The target was DNA polymerase III subunit chi from Gammaproteobacteria.

Target sequence: MTRVDFYILPEDNTISPLLYTARLVEKAFRRGHEIYVHTGSEDQTQQLSDSLWQRPESILAHSTGNLDAQQTIHVSHHGEPGQHGDVMINLAGVIPPFFSRFERVAEIVPGKPESRSQSRDNFRYYKERGYALKTHNI

Starting minibinder sequence: MMSEKELEEELERLAEEFFREYDRRVGERGASSENKQEILKEVYLEHREKYPELMPKLNRVLQKEYLERLRRQ

Predicted starting complex, target first:
Amino acid sequence: MTRVDFYILPEDNTISPLLYTARLVEKAFRRGHEIYVHTGSEDQTQQLSDSLWQRPESILAHSTGNLDAQQTIHVSHHGEPGQHGDVMINLAGVIPPFFSRFERVAEIVPGKPESRSQSRDNFRYYKERGYALKTHNI
Amino acid sequence: MMSEKELEEELERLAEEFFREYDRRVGERGASSENKQEILKEVYLEHREKYPELMPKLNRVLQKEYLERLRRQ
Repeated sequence: MTRVDFYILPEDNTISPLLYTARLVEKAFRRGHEIYVHTGSEDQTQQLSDSLWQRPESILAHSTGNLDAQQTIHVSHHGEPGQHGDVMINLAGVIPPFFSRFERVAEIVPGKPESRSQSRDNFRYYKERGYALKTHNI
Repeated sequence: MMSEKELEEELERLAEEFFREYDRRVGERGASSENKQEILKEVYLEHREKYPELMPKLNRVLQKEYLERLRRQ
């Protein structure tokens, strides 16, 4: 059954969702995971892709969109996770309908209080359905 | 269809090719952090074009080898 981790970013905005997601991808990749990042837009996909390539001391090679071969790291807003079923990182906000095919889901909670309503809804969604939940204050 | 041993040997050969090209370009353009990351991306994309089916497995070999290279510095 899918395990869900919530990563709560600092309210002082010292770490953006984009920056933290890139860090989490790097960490999960180094631990041998296959990672799908669910993004909300093409701009968000491109911004994350640029950040992954620029991570120092790393080669975080990844695929984007449906035209590329599916890589160990895949970043897409099309909602097409391909063969991924290990780790999903939700950067889009809204929970995709295929979330339960993954062994682990990471929810990124923005630091700004006014931006947290979607994350609260997501937490309630998982809790009401009996998923194992864990929170991490970053 | 490659055996597991043949696959390992091919991945090692491709990784050696990758870092040989990477080192050559770093030597030409300079070893700044920005240049290094740009060159890694360039060489990676070129290898992906040549070996699209092997790249998922090659990517892990490349990352492991790169981290080892950094530790030796």

All structures and binding effects described here were computed rather than measured.

The first variant was P56Y+L70I, both in binder helix 3. P56 had only grazed target Q70, Q71 and T72, while L70 packed against target E57. The short version: much better predicted binding. Y56 hydrogen-bonded to target E34 and packed on Q71 and T72, I70 kept the E57 contact, and binder F19 gained one with target I59. Tyrosine's reach and hydroxyl probably helped, as might removing a proline from a helix, though neither replacement was tested alone. This variant became the reference.

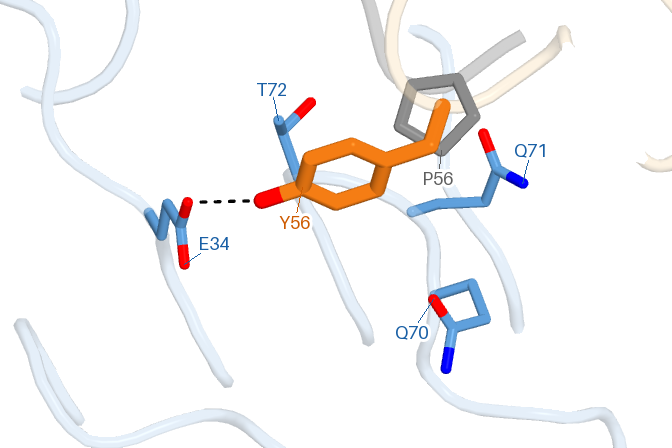
P56Y near target E34, Q71 and T72, with the old side chain in gray, the new one in orange and target residues in blue. Here and below, any dashes link polar atoms that lie close in one sampled model; a bond that most other predictions lack is treated as absent in the text.

F19I+Y56S changed binder F19, which lay against target I59 from helix 1, and Y56, which spanned target E34, Q71 and T72. Once this variant was adopted, the binder was predicted to bind far more loosely, with no reliable placement on the target. Serine has a hydroxyl but probably could not carry it as far as E34, and isoleucine offers less surface than phenylalanine. The reference stayed.

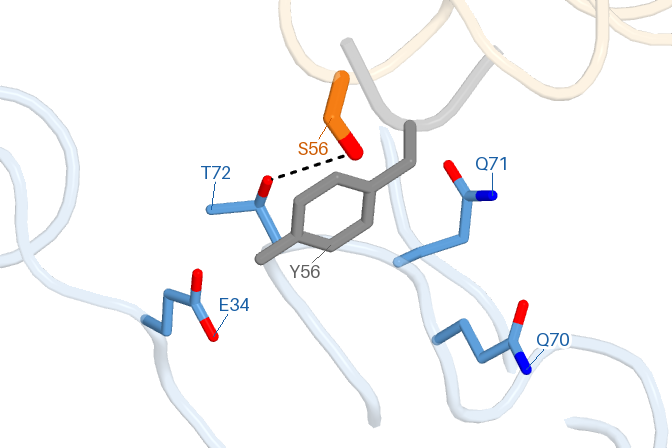
Y56S with target E34, Q70, Q71 and T72.

K41R+Y56P altered the helix 2 lysine that packed on target W53 and put proline back in place of the tyrosine bonded to target E34. Against the target, this variant was predicted to perform far worse than the reference and was dropped. Its binding mode was uncertain. Proline could not make the E34 bond, but the starting design had formed an interface with P56, so the arginine may have contributed too.

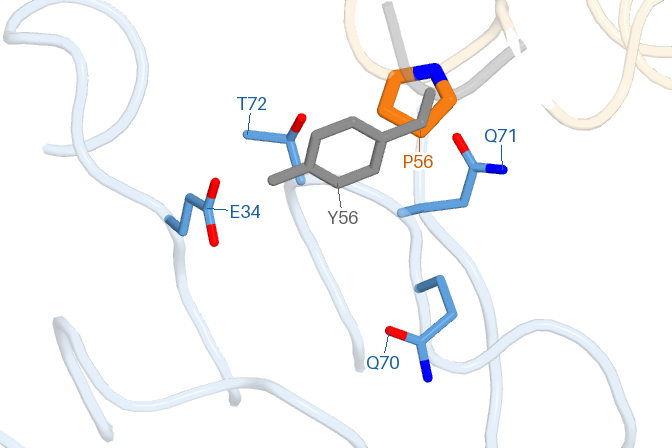
Y56P beside target E34, Q71 and T72.

R60E+Q63S changed neighboring turns of binder helix 3. R60 had hydrogen-bonded to the backbone of target F29, G32 and H33, while Q63 packed on F29 and bonded to the backbone of target I59. After these replacements, the binder was expected to bind much more loosely, and no dependable complex emerged. Glutamate cannot donate arginine's hydrogen bonds and would bring negative charge near target E34, while serine might leave F29 poorly covered. Neither was kept.

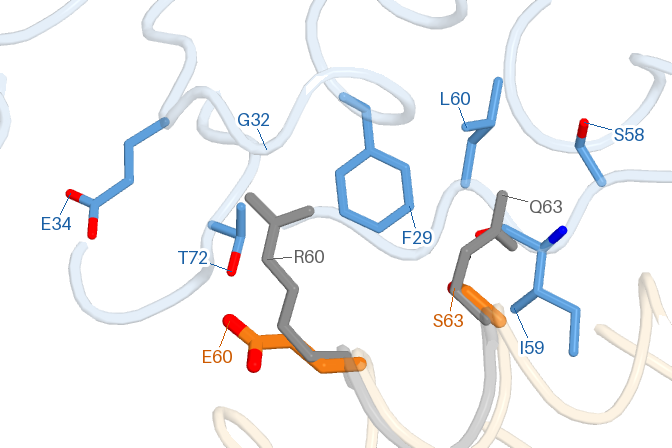
R60E+Q63S among target F29, G32, E34 and I59.

K41F+Y56F put phenylalanine in place of both the lysine on target W53 and the tyrosine bonded to target E34. In short, much worse binding was predicted, and the variant was set aside with no trustworthy pose. Y56F kept the ring and removed only the hydroxyl, so the result was consistent with the E34 bond mattering. A rigid ring at binder position 41 could equally have fitted badly against W53.

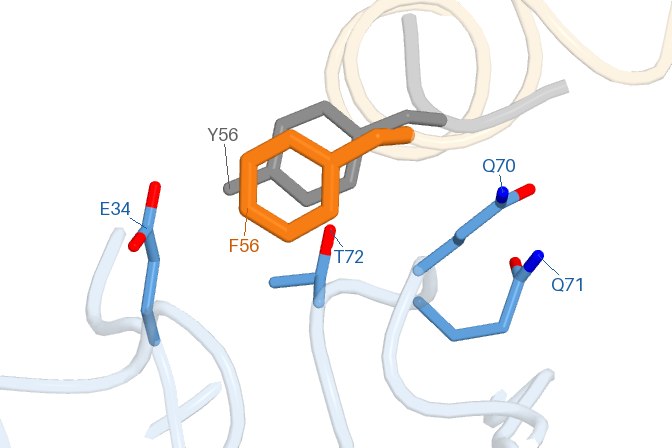
Y56F with target E34, Q71 and T72.

R48Q+L67Q replaced two marginal contacts: binder R48 in helix 2 had brushed target H62 and S63, and L67 in helix 3 had brushed target R30 and E57. With this variant adopted, the binder was predicted to bind more tightly. Q48 made no lasting contact, but Q67 hydrogen-bonded to R30 and the backbone of E57. Binder N59 and the backbone of M55 also gained contacts with target Q71. An amide plausibly suited the polar surroundings better than leucine, although the gain belonged to the pair. This became the reference.

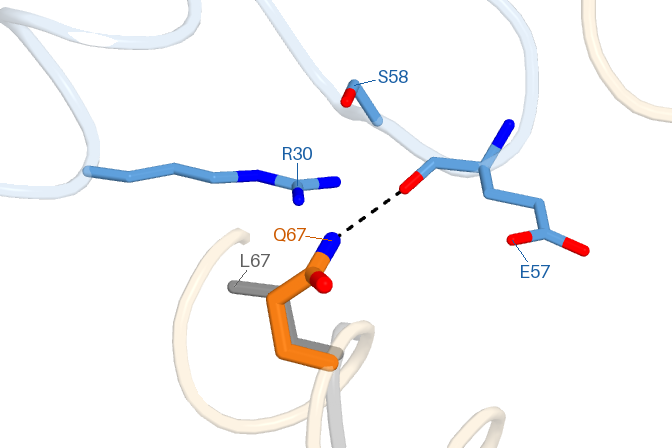
L67Q near target R30, E57 and S58.

N59L+Q63P changed binder N59, which hydrogen-bonded to target Q71 and T72, and Q63, which touched target F29 and the I59 backbone. The variant performed far worse than the reference in the prediction, and its position on the target was unresolved. Leucine has no side-chain hydrogen-bonding groups, and a proline in the middle of helix 3 probably distorted a segment that carried much of the interface. The reference was retained.

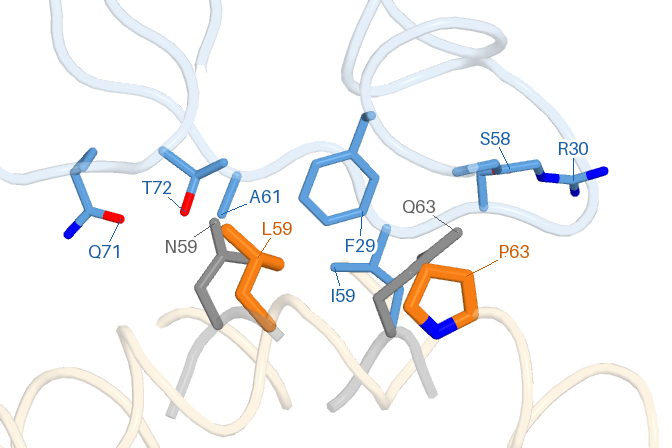
N59L+Q63P with target F29, I59, Q71 and T72.

Y56S+Y66S shortened both tyrosines of binder helix 3. Y56 had reached target E34, Q71 and T72, and Y66 had lain along the target loop at E57, S58 and I59. Afterward, the binder was predicted to bind far more loosely and could not be placed convincingly. Losing a large side chain at each end of the helix's contact face probably removed too much packing. The variant was discarded.

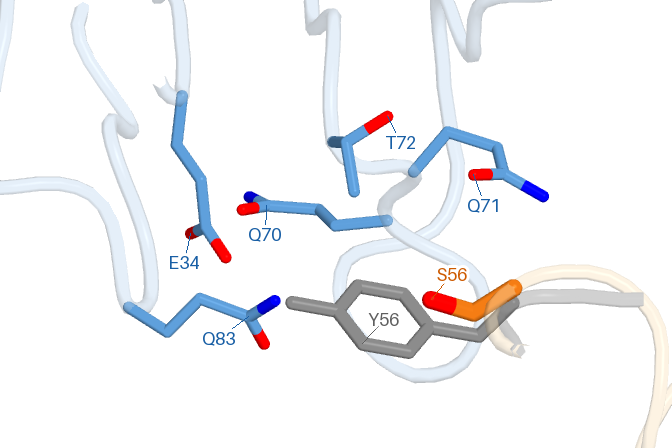
Y56S laid onto the earlier design's pose, near target E34, Q71 and T72.

K41N+Y66S shortened the binder residues resting on target W53 and on the E57 to I59 loop. The short version: much worse expected binding, with no credible arrangement of the two chains. Asparagine lacks the long aliphatic stretch that lysine can lay against a tryptophan ring, and serine would cover little of the loop. Keeping Y56 was not enough here, and the reference did not change.

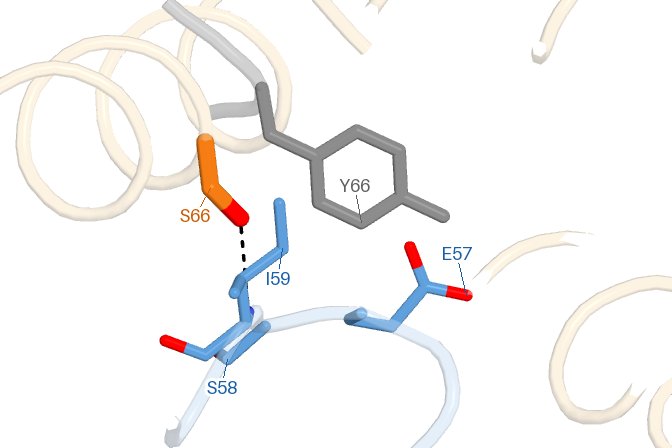
Y66S against target E57, S58 and I59.

L40I+Q63V introduced beta-branched side chains in helices 2 and 3. Binder L40 had packed on target I59, while Q63 packed on target F29 and bonded to the I59 backbone. Once these were in place, the binder was expected to bind more tightly, and the variant became the reference. I40 still met I59, and V63 kept F29 without the hydrogen bond. Binder F18 and F19 lost touch with I59, and Y56 with target T72. Compact nonpolar groups may have fitted this hydrophobic patch well, but the contacts did not explain the gain.

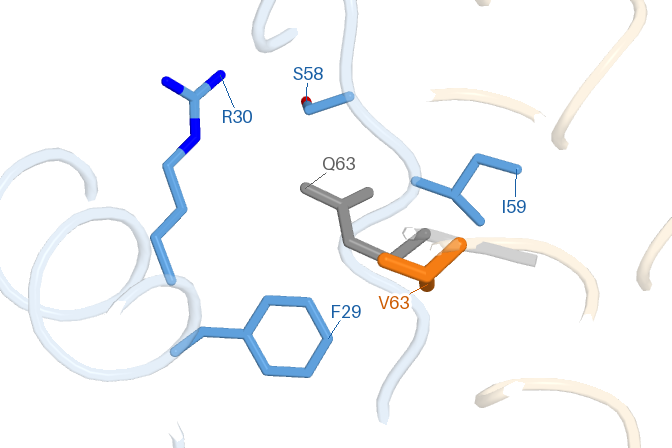
Q63V with target F29, R30, S58 and I59.

I40P+L62Q changed two binder residues around target I59, which I40 packed against and L62 only skimmed. Against the target, the variant was computed to perform far worse than the reference, with no well-defined complex. Proline probably disrupted helix 2, and glutamine would have put a polar group beside a hydrophobic contact. Neither replacement was carried forward.

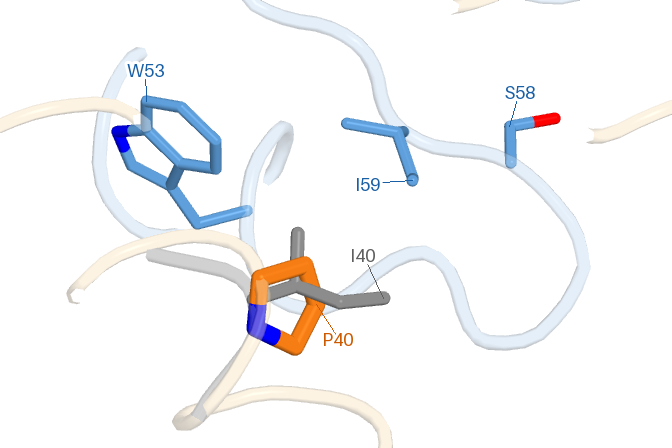
I40P near target W53, S58 and I59.

N59F+I70F placed aromatic rings where binder N59 had hydrogen-bonded to target Q71 and I70 had packed on target E57. After this change, the binder was predicted to bind more loosely. F70 kept the E57 contact, while F59 packed on target F29, I59 and A61. Binder Y44 gained packing on I59 and Y56 on target Q70, but the hydrogen bonds to Q71 from position 59, Y44 and the M55 backbone all disappeared. The added packing apparently did not make up for that polar network, and the reference stood.

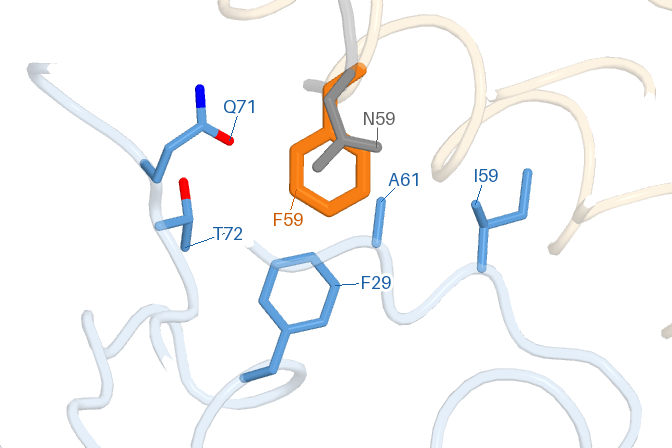
N59F among target F29, I59, A61 and Q71.

Q37N+M55F came next. From helix 2, binder Q37 had hydrogen-bonded to the backbone of target W53, R55, E57 and S58, while the backbone of binder M55 bonded to target Q71. Put briefly, computed binding was much worse, and the prediction did not settle on a pose. Asparagine has the same amide but is one carbon shorter, possibly too short to reach into the loop. The bulkier F55 could also have shifted the backbone near Q71. The variant was not kept.

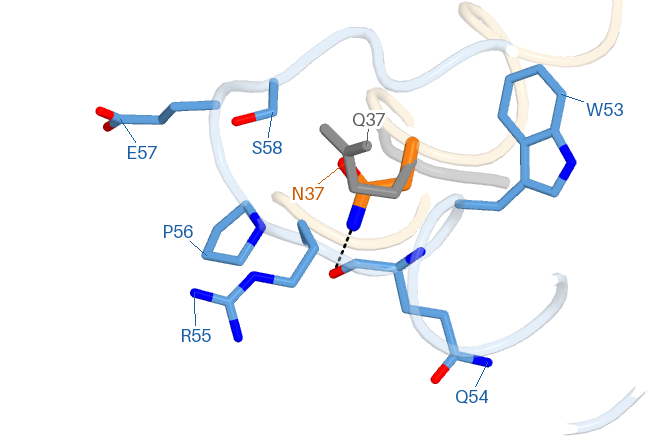
Q37N beside the target stretch from W53 to S58.

Y66P+I70V altered the far end of helix 3, where binder Y66 covered target E57, S58 and I59, and I70 touched E57. With this variant adopted, the predicted binding was far looser and its geometry unclear. Proline would both remove the broad side chain and strain the helix, probably a greater disturbance than trimming isoleucine to valine. The reference remained.

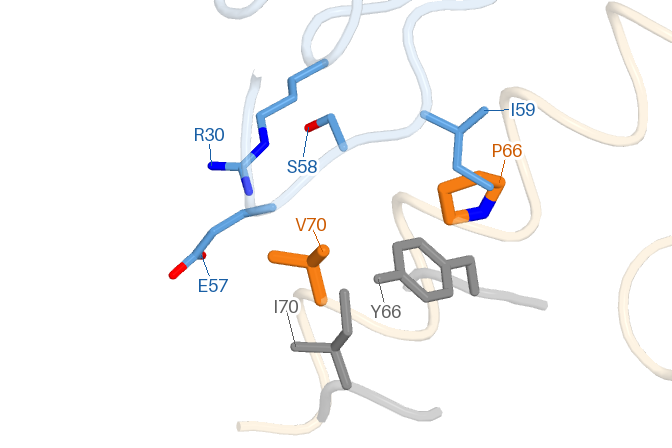
Y66P+I70V with target R30, E57, S58 and I59.

Y44L+L62E replaced binder Y44, which packed on target W53 and A61 and hydrogen-bonded to Q71, and L62, which lightly touched target I59. In the model, the variant performed far worse than the reference and had no convincing place on the target. Leucine could supply neither the flat ring nor the hydroxyl, and glutamate may have been unwelcome beside I59. Both replacements were dropped.

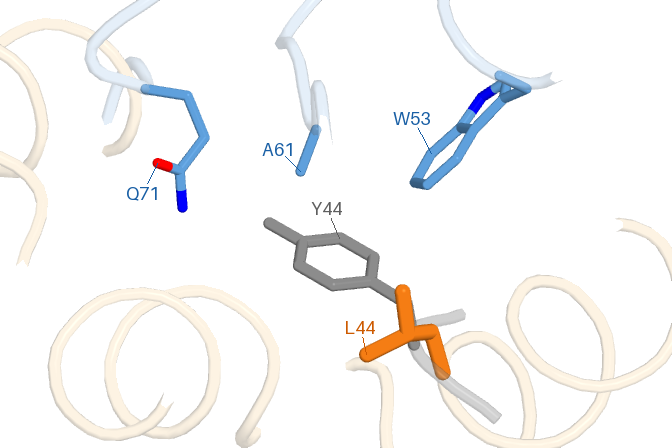
Y44L laid onto the earlier design's pose, with target W53, A61 and Q71.

K41Q+R60N removed two positive charges from the binder. K41 had packed on target W53, and R60 by this stage formed a salt bridge with target E34. After these replacements, the binder was expected to bind more loosely. Q41 still packed on W53, but N60 merely grazed target T72, and binder N59 lost its hydrogen bond to Q71. The missing salt bridge was a plausible cause, though it was not isolated. The reference was kept.

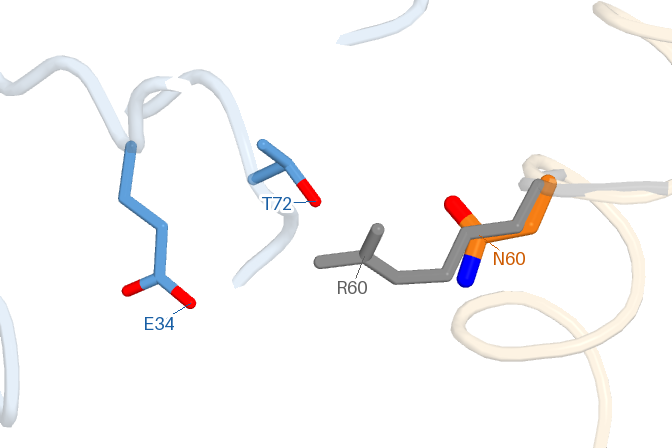
R60N near target E34 and T72.

V63N+Y66M changed the binder valine on target F29 and the tyrosine along target E57 to I59. The short version: little change in predicted binding. N63 packed on F29 and I59 and bonded to the I59 backbone, while M66 touched only I59. Binder F18 regained I59, and R60 again packed on F29 and bonded to its backbone. These gains may have offset the reduced coverage of the loop, and the reference stayed.

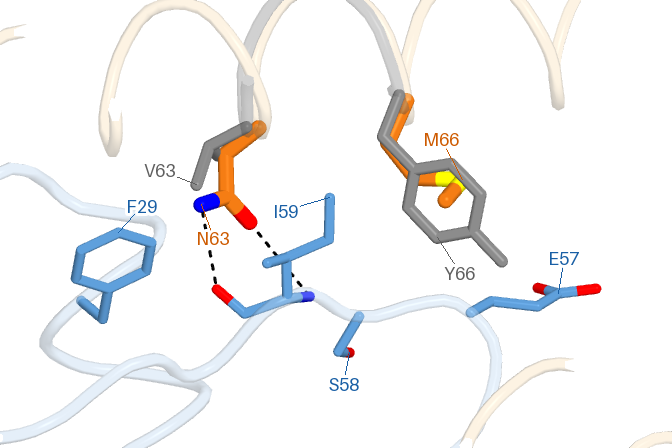
V63N+Y66M with target F29, E57, S58 and I59.

The best design overall carried L40I+R48Q+P56Y+Q63V+L67Q+L70I and was predicted to bind far better than the start, with a confidently modelled interface.

Final sequence: MMSEKELEEELERLAEEFFREYDRRVGERGASSENKQEIIKEVYLEHQEKYPELMYKLNRVLVKEYQERIRRQ

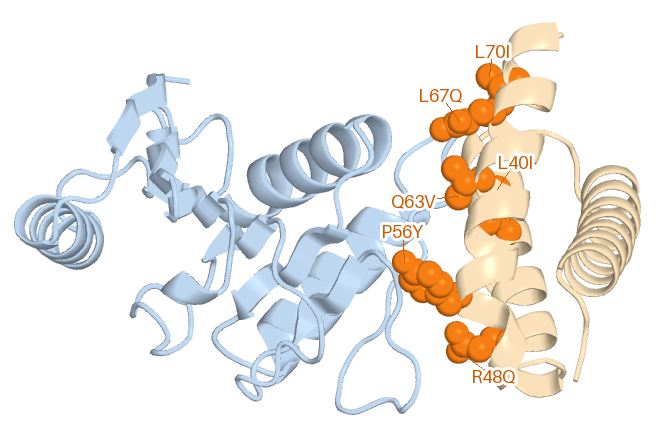
The final complex, with the target in pale blue, the binder in pale orange and side chains that differ from the start as orange spheres.

Since every variant changed two residues, the preferences at single positions remained inferences. On binder helix 2, the predictions favored glutamine at 37 to hydrogen-bond to the backbone of the target loop around R55 to S58, an aliphatic residue at 40 on target I59, and lysine at 41 along target W53. They also favored tyrosine at 44, with its ring on W53 and A61 and its hydroxyl at Q71.

On helix 3, they favored Y56 and R60 to engage target E34, and N59 with the M55 backbone to hold target Q71. Position 63 accepted valine or an amide against target F29. Position 66 favored a large side chain on the target's E57 to I59 loop, either tyrosine or, alongside N63, methionine, with isoleucine at 70 resting on E57. Glutamine at 67 came with a predicted gain, although its hydrogen bonds were not among the final contacts.

The predictions disfavored prolines within these helices, serine at 56 or 66, loss of the hydroxyl at 44 or 56, a shorter amide at 37, nonpolar residues at 59, polar residues at 62, and removal or reversal of the positive charge at 60.